The target is a bacterial protein containing a phosphoribosyltransferase domain. The site spans several helices, the loops beside them and parts of a few strands.

Target sequence: MAKKYKEDQIYSICDYPPYRGGSNPDINRNTYKIMDLKSASAPNHDAVVIEFGKRLNDGTKRLADSLGITTLQVAIVPSSEQGKVSVGLEAMLNHVQDVNIIYNKKFIVRDVTVPKAHLGGGRSYQKNIDSVSVHVKPDPNIPLLLIDDVSTSGNSLNSCREILLKSGVKRVYMVTIGRTV

Starting binder, a 68-residue miniprotein: ELSPEEKKKKAKEARKKIKKSFEEYPKKLLELAAEGDDAALKSLLREGNPADNENKNGLSFDDLEEEE

Predicted starting complex, target first:
Amino acid sequence: MAKKYKEDQIYSICDYPPYRGGSNPDINRNTYKIMDLKSASAPNHDAVVIEFGKRLNDGTKRLADSLGITTLQVAIVPSSEQGKVSVGLEAMLNHVQDVNIIYNKKFIVRDVTVPKAHLGGGRSYQKNIDSVSVHVKPDPNIPLLLIDDVSTSGNSLNSCREILLKSGVKRVYMVTIGRTV
Amino acid sequence: ELSPEEKKKKAKEARKKIKKSFEEYPKKLLELAAEGDDAALKSLLREGNPADNENKNGLSFDDLEEEE
Repeated sequence: MAKKYKEDQIYSICDYPPYRGGSNPDINRNTYKIMDLKSASAPNHDAVVIEFGKRLNDGTKRLADSLGITTLQVAIVPSSEQGKVSVGLEAMLNHVQDVNIIYNKKFIVRDVTVPKAHLGGGRSYQKNIDSVSVHVKPDPNIPLLLIDDVSTSGNSLNSCREILLKSGVKRVYMVTIGRTV
Repeated sequence: ELSPEEKKKKAKEARKKIKKSFEEYPKKLLELAAEGDDAALKSLLREGNPADNENKNGLSFDDLEEEE
């Protein structure tokens, strides 16, 4: 029997050794790929969007097949800055071509800017709950894939999943491009 | 256990190695994407550096069911 995706599990595309201002001796290519994904002006931004986009497509197809469906909703964990969303993640969605994607950047929105320091640590779950909301309600009956670019504690993904579930969405799956190691 | 100076030296060496090894891979990726050769592009992505494809906790989104 093929393994099935679990709704309360965070899946990842790659491990992400963090840059830490250049001080981490364990950095690898994914460190730089994730950094370039996050910056539209980075010289390799387009290349990493293609690479991660095609891997996201493969995983999204596997998820859809495991559910017996051809359509998924997609939401992106919002930036710490009010109203902002990752341009790299949105660009990657253009490469998800083997599944019909319903994406609206207003499915989940950062309503008030939170300093990034407040999103690292034990209080980050509640900080997300207090600062993020659903502006456009997703269809409750269409499974939703929630995407983040980097996950360290899982608090951003888990808090945003809870917000989406409370809005009425019945099934939410979680993926991060990079999992901090 | 590495000292702060040893960690700093190791990090600098890691940055140099990664920059050097990355020069040709991104260029080839863009060339294949521009040519629309999806088969060659997929082959390049699958034959990339194995460390880049590693997911140590077994919770890979795009490779969940592979056990070799």

The binder's first helix lies along target residues from Gly22 to Glu51, and its second meets target Lys54. A long tail follows, setting binder Phe61 among target Tyr5, Tyr11, Leu56 and Val175. All structures and binding effects here come from evaluating computer models, and none is measured. Each variant is compared with the parent, the best design so far.

The first variant changes alanine 33 to tyrosine in the first helix, and glutamate 66 to isoleucine and glutamate 67 to leucine in the tail. Predicted affinity rises. Alanine only grazed target Ile50, whereas the ring lies against Ile50, Lys54 and His95. Binder Ile66 finds target Lys3, while Leu67 stays free. Added nonpolar contact may explain the gain, though no edit is isolated. This variant becomes the parent.

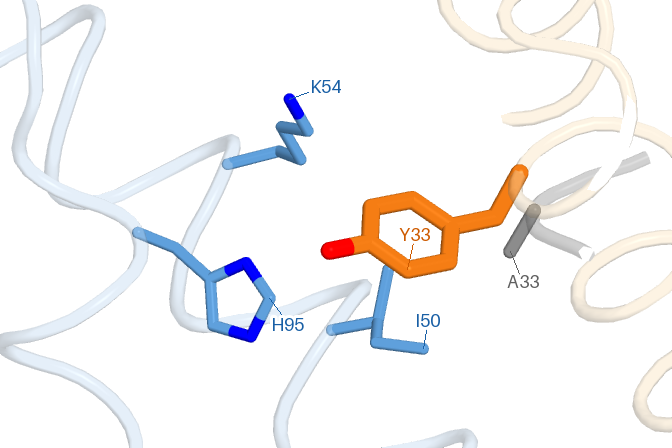
Alanine 33 to tyrosine beside target Ile50, Lys54 and His95, with the old side chain gray, the new one orange and target residues blue. Only one of the repeated predictions is pictured each time, with dashes for its possible hydrogen bonds; the text counts only contacts that most of the models share.

Next come isoleucine 18 to valine and tyrosine 25 to asparagine in the first helix, with asparagine 49 to tyrosine in the tail. Predicted affinity falls sharply. In the parent, Ile18 nestles among target Ile27, Asn28, Arg29 and Tyr32, while Tyr25 and Asn49 hydrogen-bond to target Glu51 and Lys33, respectively. The variant cannot be placed reliably, but the shorter helix side chains may fail to reach their partners.

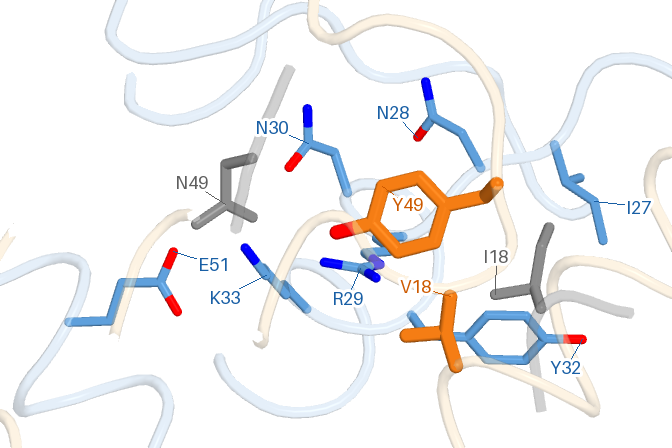
Asparagine 49 to tyrosine and isoleucine 18 to valine, laid onto the parent's pose near target Ile27, Arg29, Tyr32 and Lys33.

Changing leucine 41 to tyrosine in the second helix and isoleucine 66 to valine in the tail is predicted to impair binding. The old side chains rest against target Lys54 and Lys3, respectively. Lysine's hydrocarbon stem suits such partners, and a bulkier or shorter one may fit less well, although the new pose is uncertain.

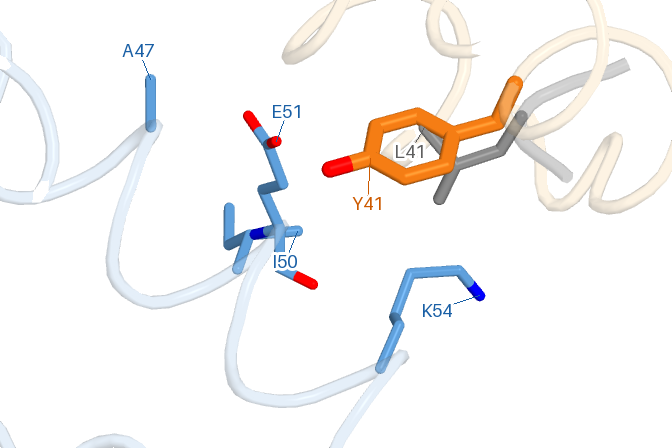
Leucine 41 to tyrosine near target Ile50, Glu51 and Lys54.

Alanine 14 to leucine and leucine 30 to lysine, in the first helix, accompany phenylalanine 61 to methionine in the tail. The predicted loss is large. Ala14 only skims the target, Leu30 covers target Ala47, and Phe61 fills the largely hydrophobic pocket by target Tyr5 and Tyr11. Flexible methionine may replace that flat ring poorly, but no dependable pose emerges to show it.

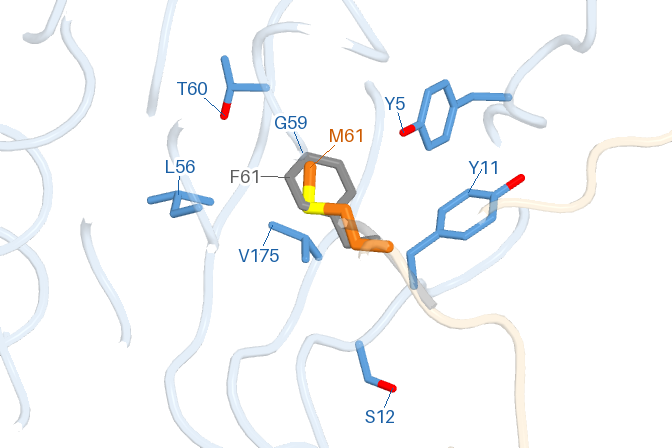
Phenylalanine 61 to methionine among target Tyr5, Tyr11, Leu56 and Val175.

With alanine 11 to serine and tyrosine 33 to tryptophan in the first helix, and glutamate 65 to arginine in the tail, predicted affinity falls. Serine loses most of alanine's contact with target Ser23 and Pro25. Tryptophan keeps target Ile50 and His95 but not Lys54, so the larger ring adds no partners. Binder position 65 stays free either way.

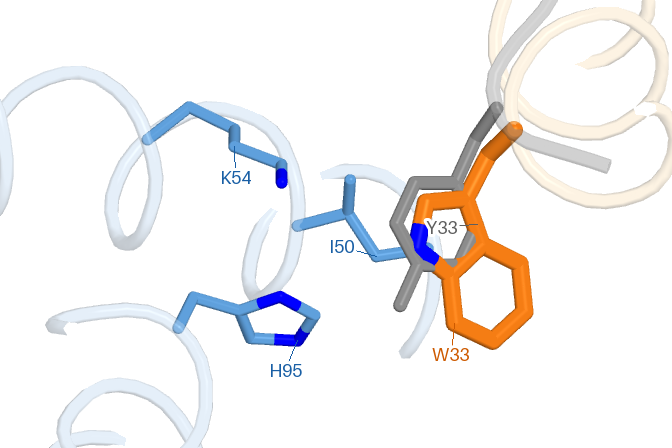
Tyrosine 33 to tryptophan beside target Ile50, Lys54 and His95.

Another variant combines arginine 15 to glutamate and leucine 29 to alanine in the first helix with serine 60 to glycine in the tail. It gives a predicted loss. Arg15 donates a hydrogen bond to the backbone of target Gly22, which glutamate's carboxylate cannot do. Leu29 spans target Ala47, Ile50 and Glu51, probably beyond alanine's reach. These remain inferences, since the variant's placement is unresolved.

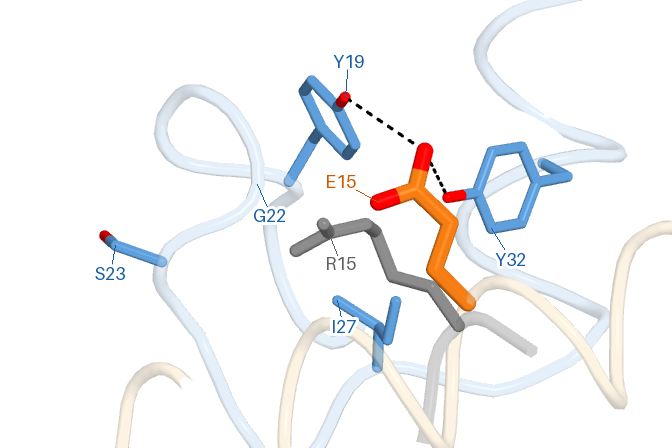
Arginine 15 to glutamate near target Tyr19, Gly22 and Ile27.

Tyrosine 33 to valine, paired with aspartate 63 to asparagine in the tail, lowers predicted affinity. Asparagine removes a negative charge near target Asp58, which might seem helpful, while valine gives up the ring beside target Ile50 and His95 and favors helices less. Without a trustworthy pose, the cause stays open.

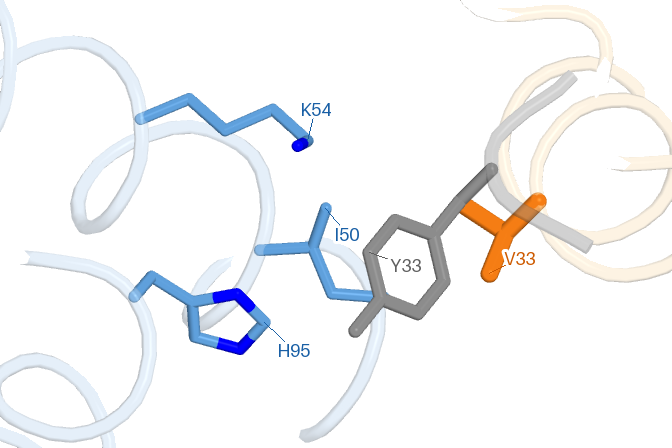
Tyrosine 33 to valine near target Ile50, Lys54 and His95.

Two first-helix edits, lysine 19 to phenylalanine and leucine 30 to lysine, are predicted to impair binding. The ring loses lysine's faint touch on target Tyr32, while the new Lys30 still meets target Ala47. Binder Ala11 and Arg15 shed contacts around target Gly22 to Ile27, suggesting that the helix sits less snugly.

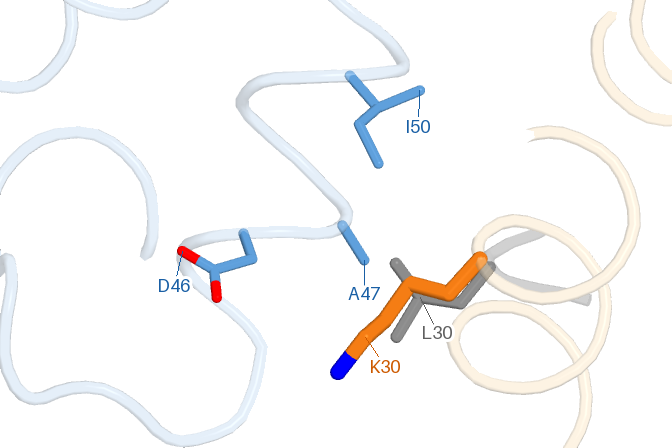
Leucine 30 to lysine beside target Asp46, Ala47 and Ile50.

Lysine 10 to tryptophan and tyrosine 33 to aspartate in the first helix, with serine 60 to glutamate in the tail, leave predicted affinity about level. Tryptophan keeps the contact with target Pro25, aspartate retains only target Ile50, and position 60 loses its backbone hydrogen bond to target Lys3. A new salt bridge from binder Asp38 to target Lys54 may compensate. The ring at 33 thus appears dispensable in this combination.

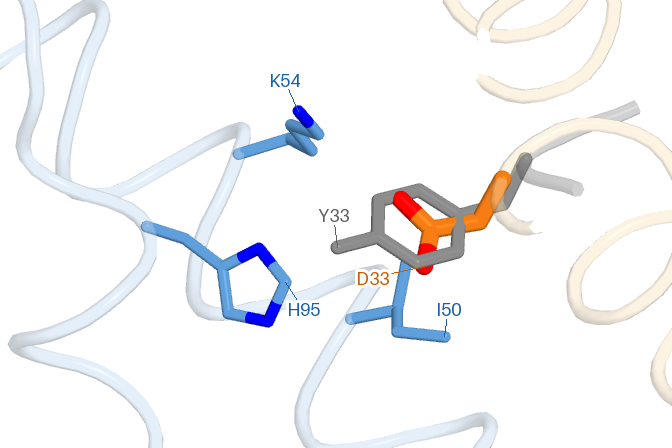
Tyrosine 33 to aspartate near target Ile50, Lys54 and His95.

When phenylalanine 22 to glutamine and leucine 30 to arginine in the first helix join leucine 59 to phenylalanine in the tail, predicted affinity drops. Arginine adds hydrogen bonds to target Pro43 and Asn44 and a salt bridge to target Asp46, and Phe59 picks up target Tyr11. However, glutamine gives up the ring's close fit against target Arg29 and Lys33, and binder Tyr25 loses its bond to target Glu51. The new polar contacts may not repay those losses.

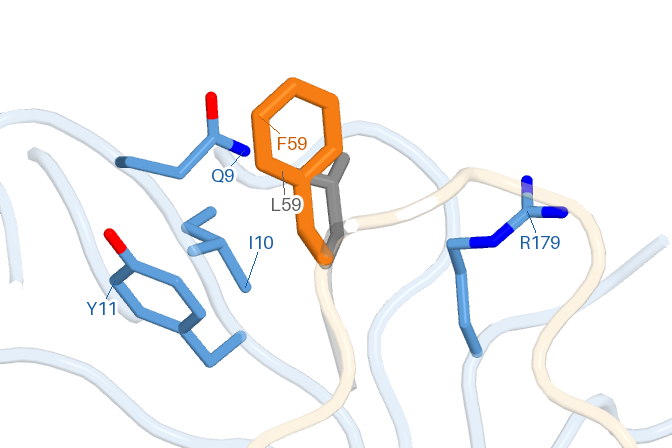
Leucine 59 to phenylalanine near target Gln9, Ile10 and Tyr11.

Isoleucine 18 to methionine, leucine 41 to methionine and alanine 51 to glycine alter both helices and the tail. The result is a predicted loss. Met18 leaves the patch from target Ile27 to Tyr32, Met41 only brushes target Lys54, and Gly51 loses a faint contact with target Asn28. As with valine earlier, isoleucine's shape at 18 seems hard to replace.

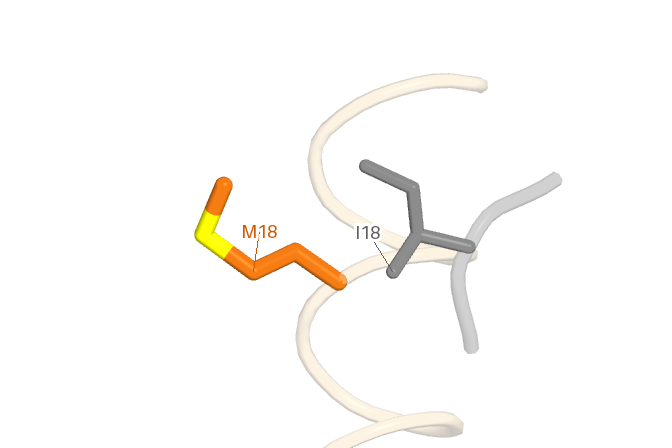
Isoleucine 18 to methionine, with the old binder laid onto the new pose and no target residue close enough to draw.

Alanine 14 to leucine returns with leucine 30 to phenylalanine and aspartate 63 to proline. Predicted affinity falls steeply. A ring could crowd target Ala47, where Leu30 rests, and proline could distort the tail near target Asp58. Neither idea can be checked, because the modelled arrangement is unreliable.

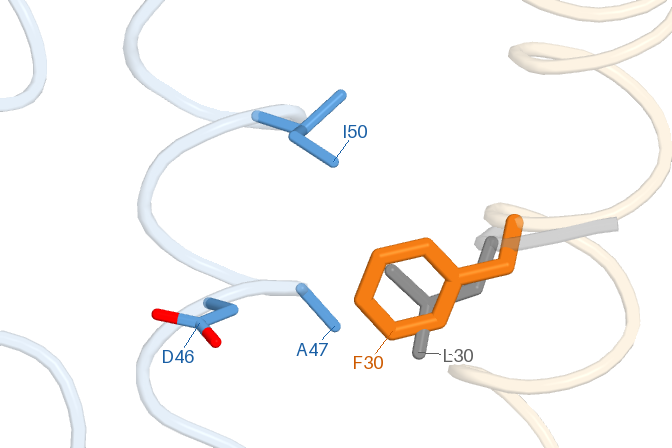
Leucine 30 to phenylalanine near target Asp46, Ala47 and Ile50.

Combining alanine 14 to leucine with phenylalanine 22 to methionine and aspartate 63 to glutamate makes little predicted difference. Leu14, like alanine, just skims target Pro25 and Ile27, so it is unlikely to explain the earlier large losses alone. Methionine preserves nonpolar contact with target Arg29 and Lys33, and Glu63 is no longer close to target Asp58.

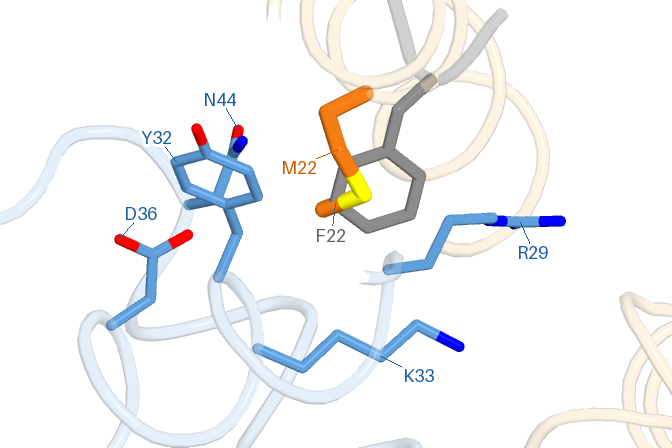
Phenylalanine 22 to methionine among target Arg29, Tyr32, Lys33 and Asn44.

In the tail, leucine 59 to methionine and serine 60 to tyrosine leave predicted binding essentially unchanged. Position 59 adds contact with target Tyr11 and keeps its backbone pairing with target Ser12, which needs no particular side chain. Position 60 trades a hydrogen bond with target Lys3 for one with target Asp15, perhaps an even exchange.

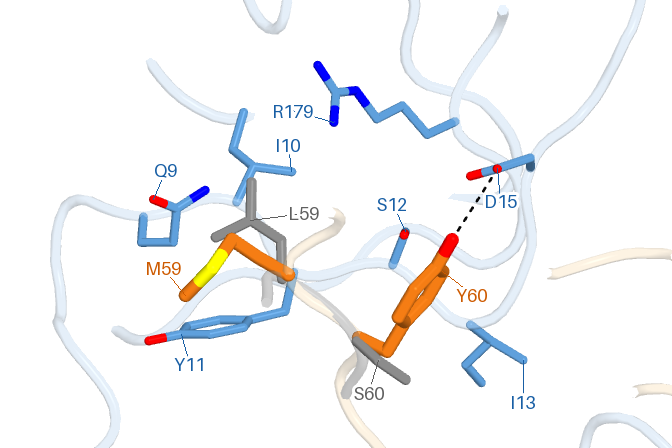
Leucine 59 to methionine and serine 60 to tyrosine near target Gln9, Tyr11, Ser12 and Asp15.

The first helix next takes alanine 11 to glutamine, phenylalanine 22 to tyrosine and proline 26 to threonine. The predicted gain is large. Tyrosine keeps target Arg29 and Lys33, adds Tyr32, Asn44 and Val48, and hydrogen-bonds to Asp36. Where proline merely leaned on target Asn44, threonine hydrogen-bonds to it and reaches target Ala47, and may also allow a more regular helix. Gln11 loosens contact with target Ser23 and Pro25. The two hydroxyls offer a plausible explanation, though the edits are not separated. All three carry forward into the new parent.

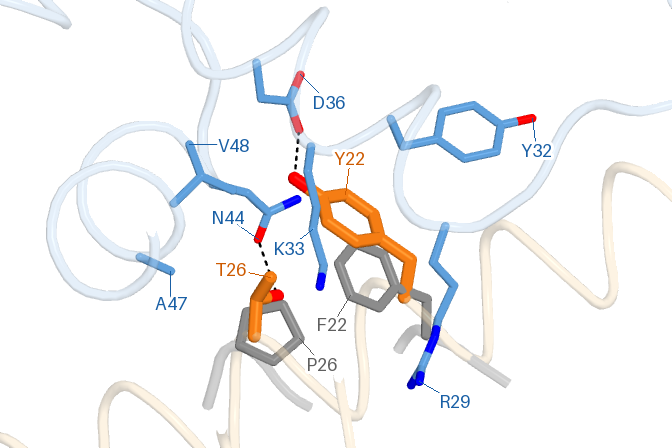
Phenylalanine 22 to tyrosine and proline 26 to threonine among target Arg29, Lys33, Asp36, Asn44 and Ala47.

Lysine 19 to methionine in the first helix and leucine 45 to isoleucine in the second are predicted to improve binding. Methionine keeps the contact with target Tyr32 without carrying a charge. Isoleucine holds target Glu51 and Lys54 and adds Arg55. Binder Arg46 now forms a salt bridge with target Asp58, although it also approaches the positive Arg55. The gain may reflect better seating of the second helix, and this variant becomes the parent.

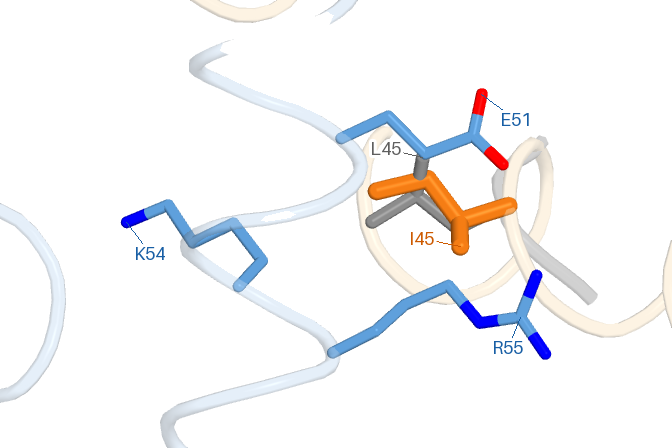
Leucine 45 to isoleucine beside target Glu51, Lys54 and Arg55.

With alanine 14 to lysine, plus leucine 64 to proline and glutamate 68 to glutamine in the tail, predicted affinity holds about steady. Proline abandons leucine's contacts with target Lys3, Tyr5 and Tyr11, and position 68 stays free. New hydrogen bonds from binder Lys14 and Gln11 to the target backbone between Gly22 and Pro25 may offset this.

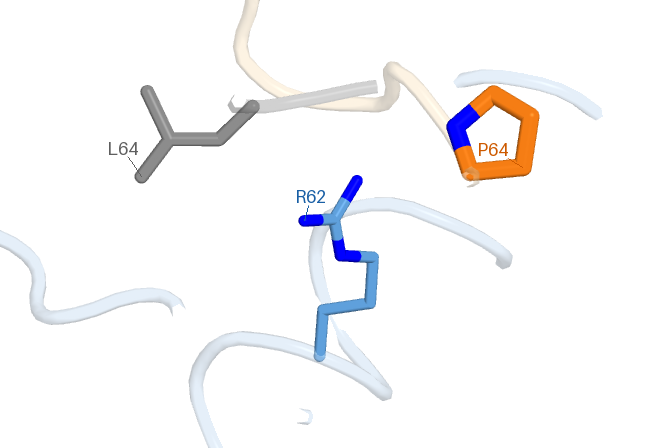
Leucine 64 to proline near target Arg62, with the old binder laid onto the new pose.

Leucine 64 to proline and glutamate 68 to glutamine recur with leucine 44 to alanine in the second helix. Again there is no clear predicted change. Binder positions 44 and 68 stay off the target, and proline sheds the same contacts. Two level outcomes suggest that Leu64 matters less than its contacts imply.

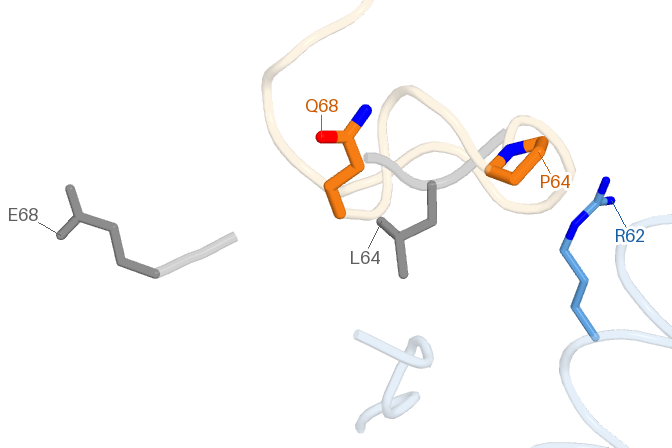
Leucine 64 to proline and glutamate 68 to glutamine, with target Arg62 drawn and the old binder laid onto the new pose.

The best design overall carries Gln11, Met19, Tyr22, Thr26, Tyr33, Ile45, Ile66 and Leu67. Its predicted binding is far better than the starting binder's, and its interface is modelled with confidence.

Final sequence: ELSPEEKKKKQKEARKKIMKSYEEYTKKLLELYAEGDDAALKSLIREGNPADNENKNGLSFDDLEILE

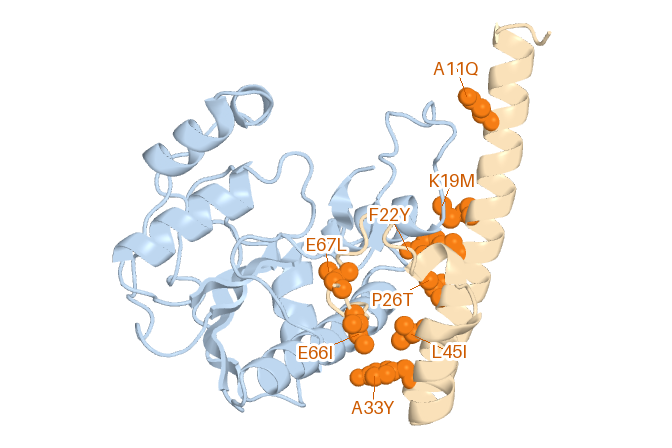
The final complex, with the target pale blue, the binder pale orange and side chains that differ from the start as orange spheres.

For this target, the predictions favor a first helix that combines close nonpolar fit with well-placed hydrogen bonds: Arg15 to the backbone of target Gly22, Tyr22 to target Asp36, Tyr25 to target Glu51 and Thr26 to target Asn44. They favor isoleucine at binder position 18 and methionine at 19 against target Tyr32, leucines at 29 and 30 over target Ala47, and isoleucine at 45 along target Lys54 and Arg55. Tyrosine suits position 33 but seems replaceable. In the tail, they favor keeping Phe61 in its pocket and the backbone pairing with target Ser12, while binder positions 59, 60, 64 and 68 allow some change.

The predictions argue against shortening the side chains at binder positions 15, 18, 25 and 29, against glutamine at 22, and against replacing Leu30, Leu41 or Phe61 with the residues tried. Since edits always come in groups, each preference is an inference from combinations.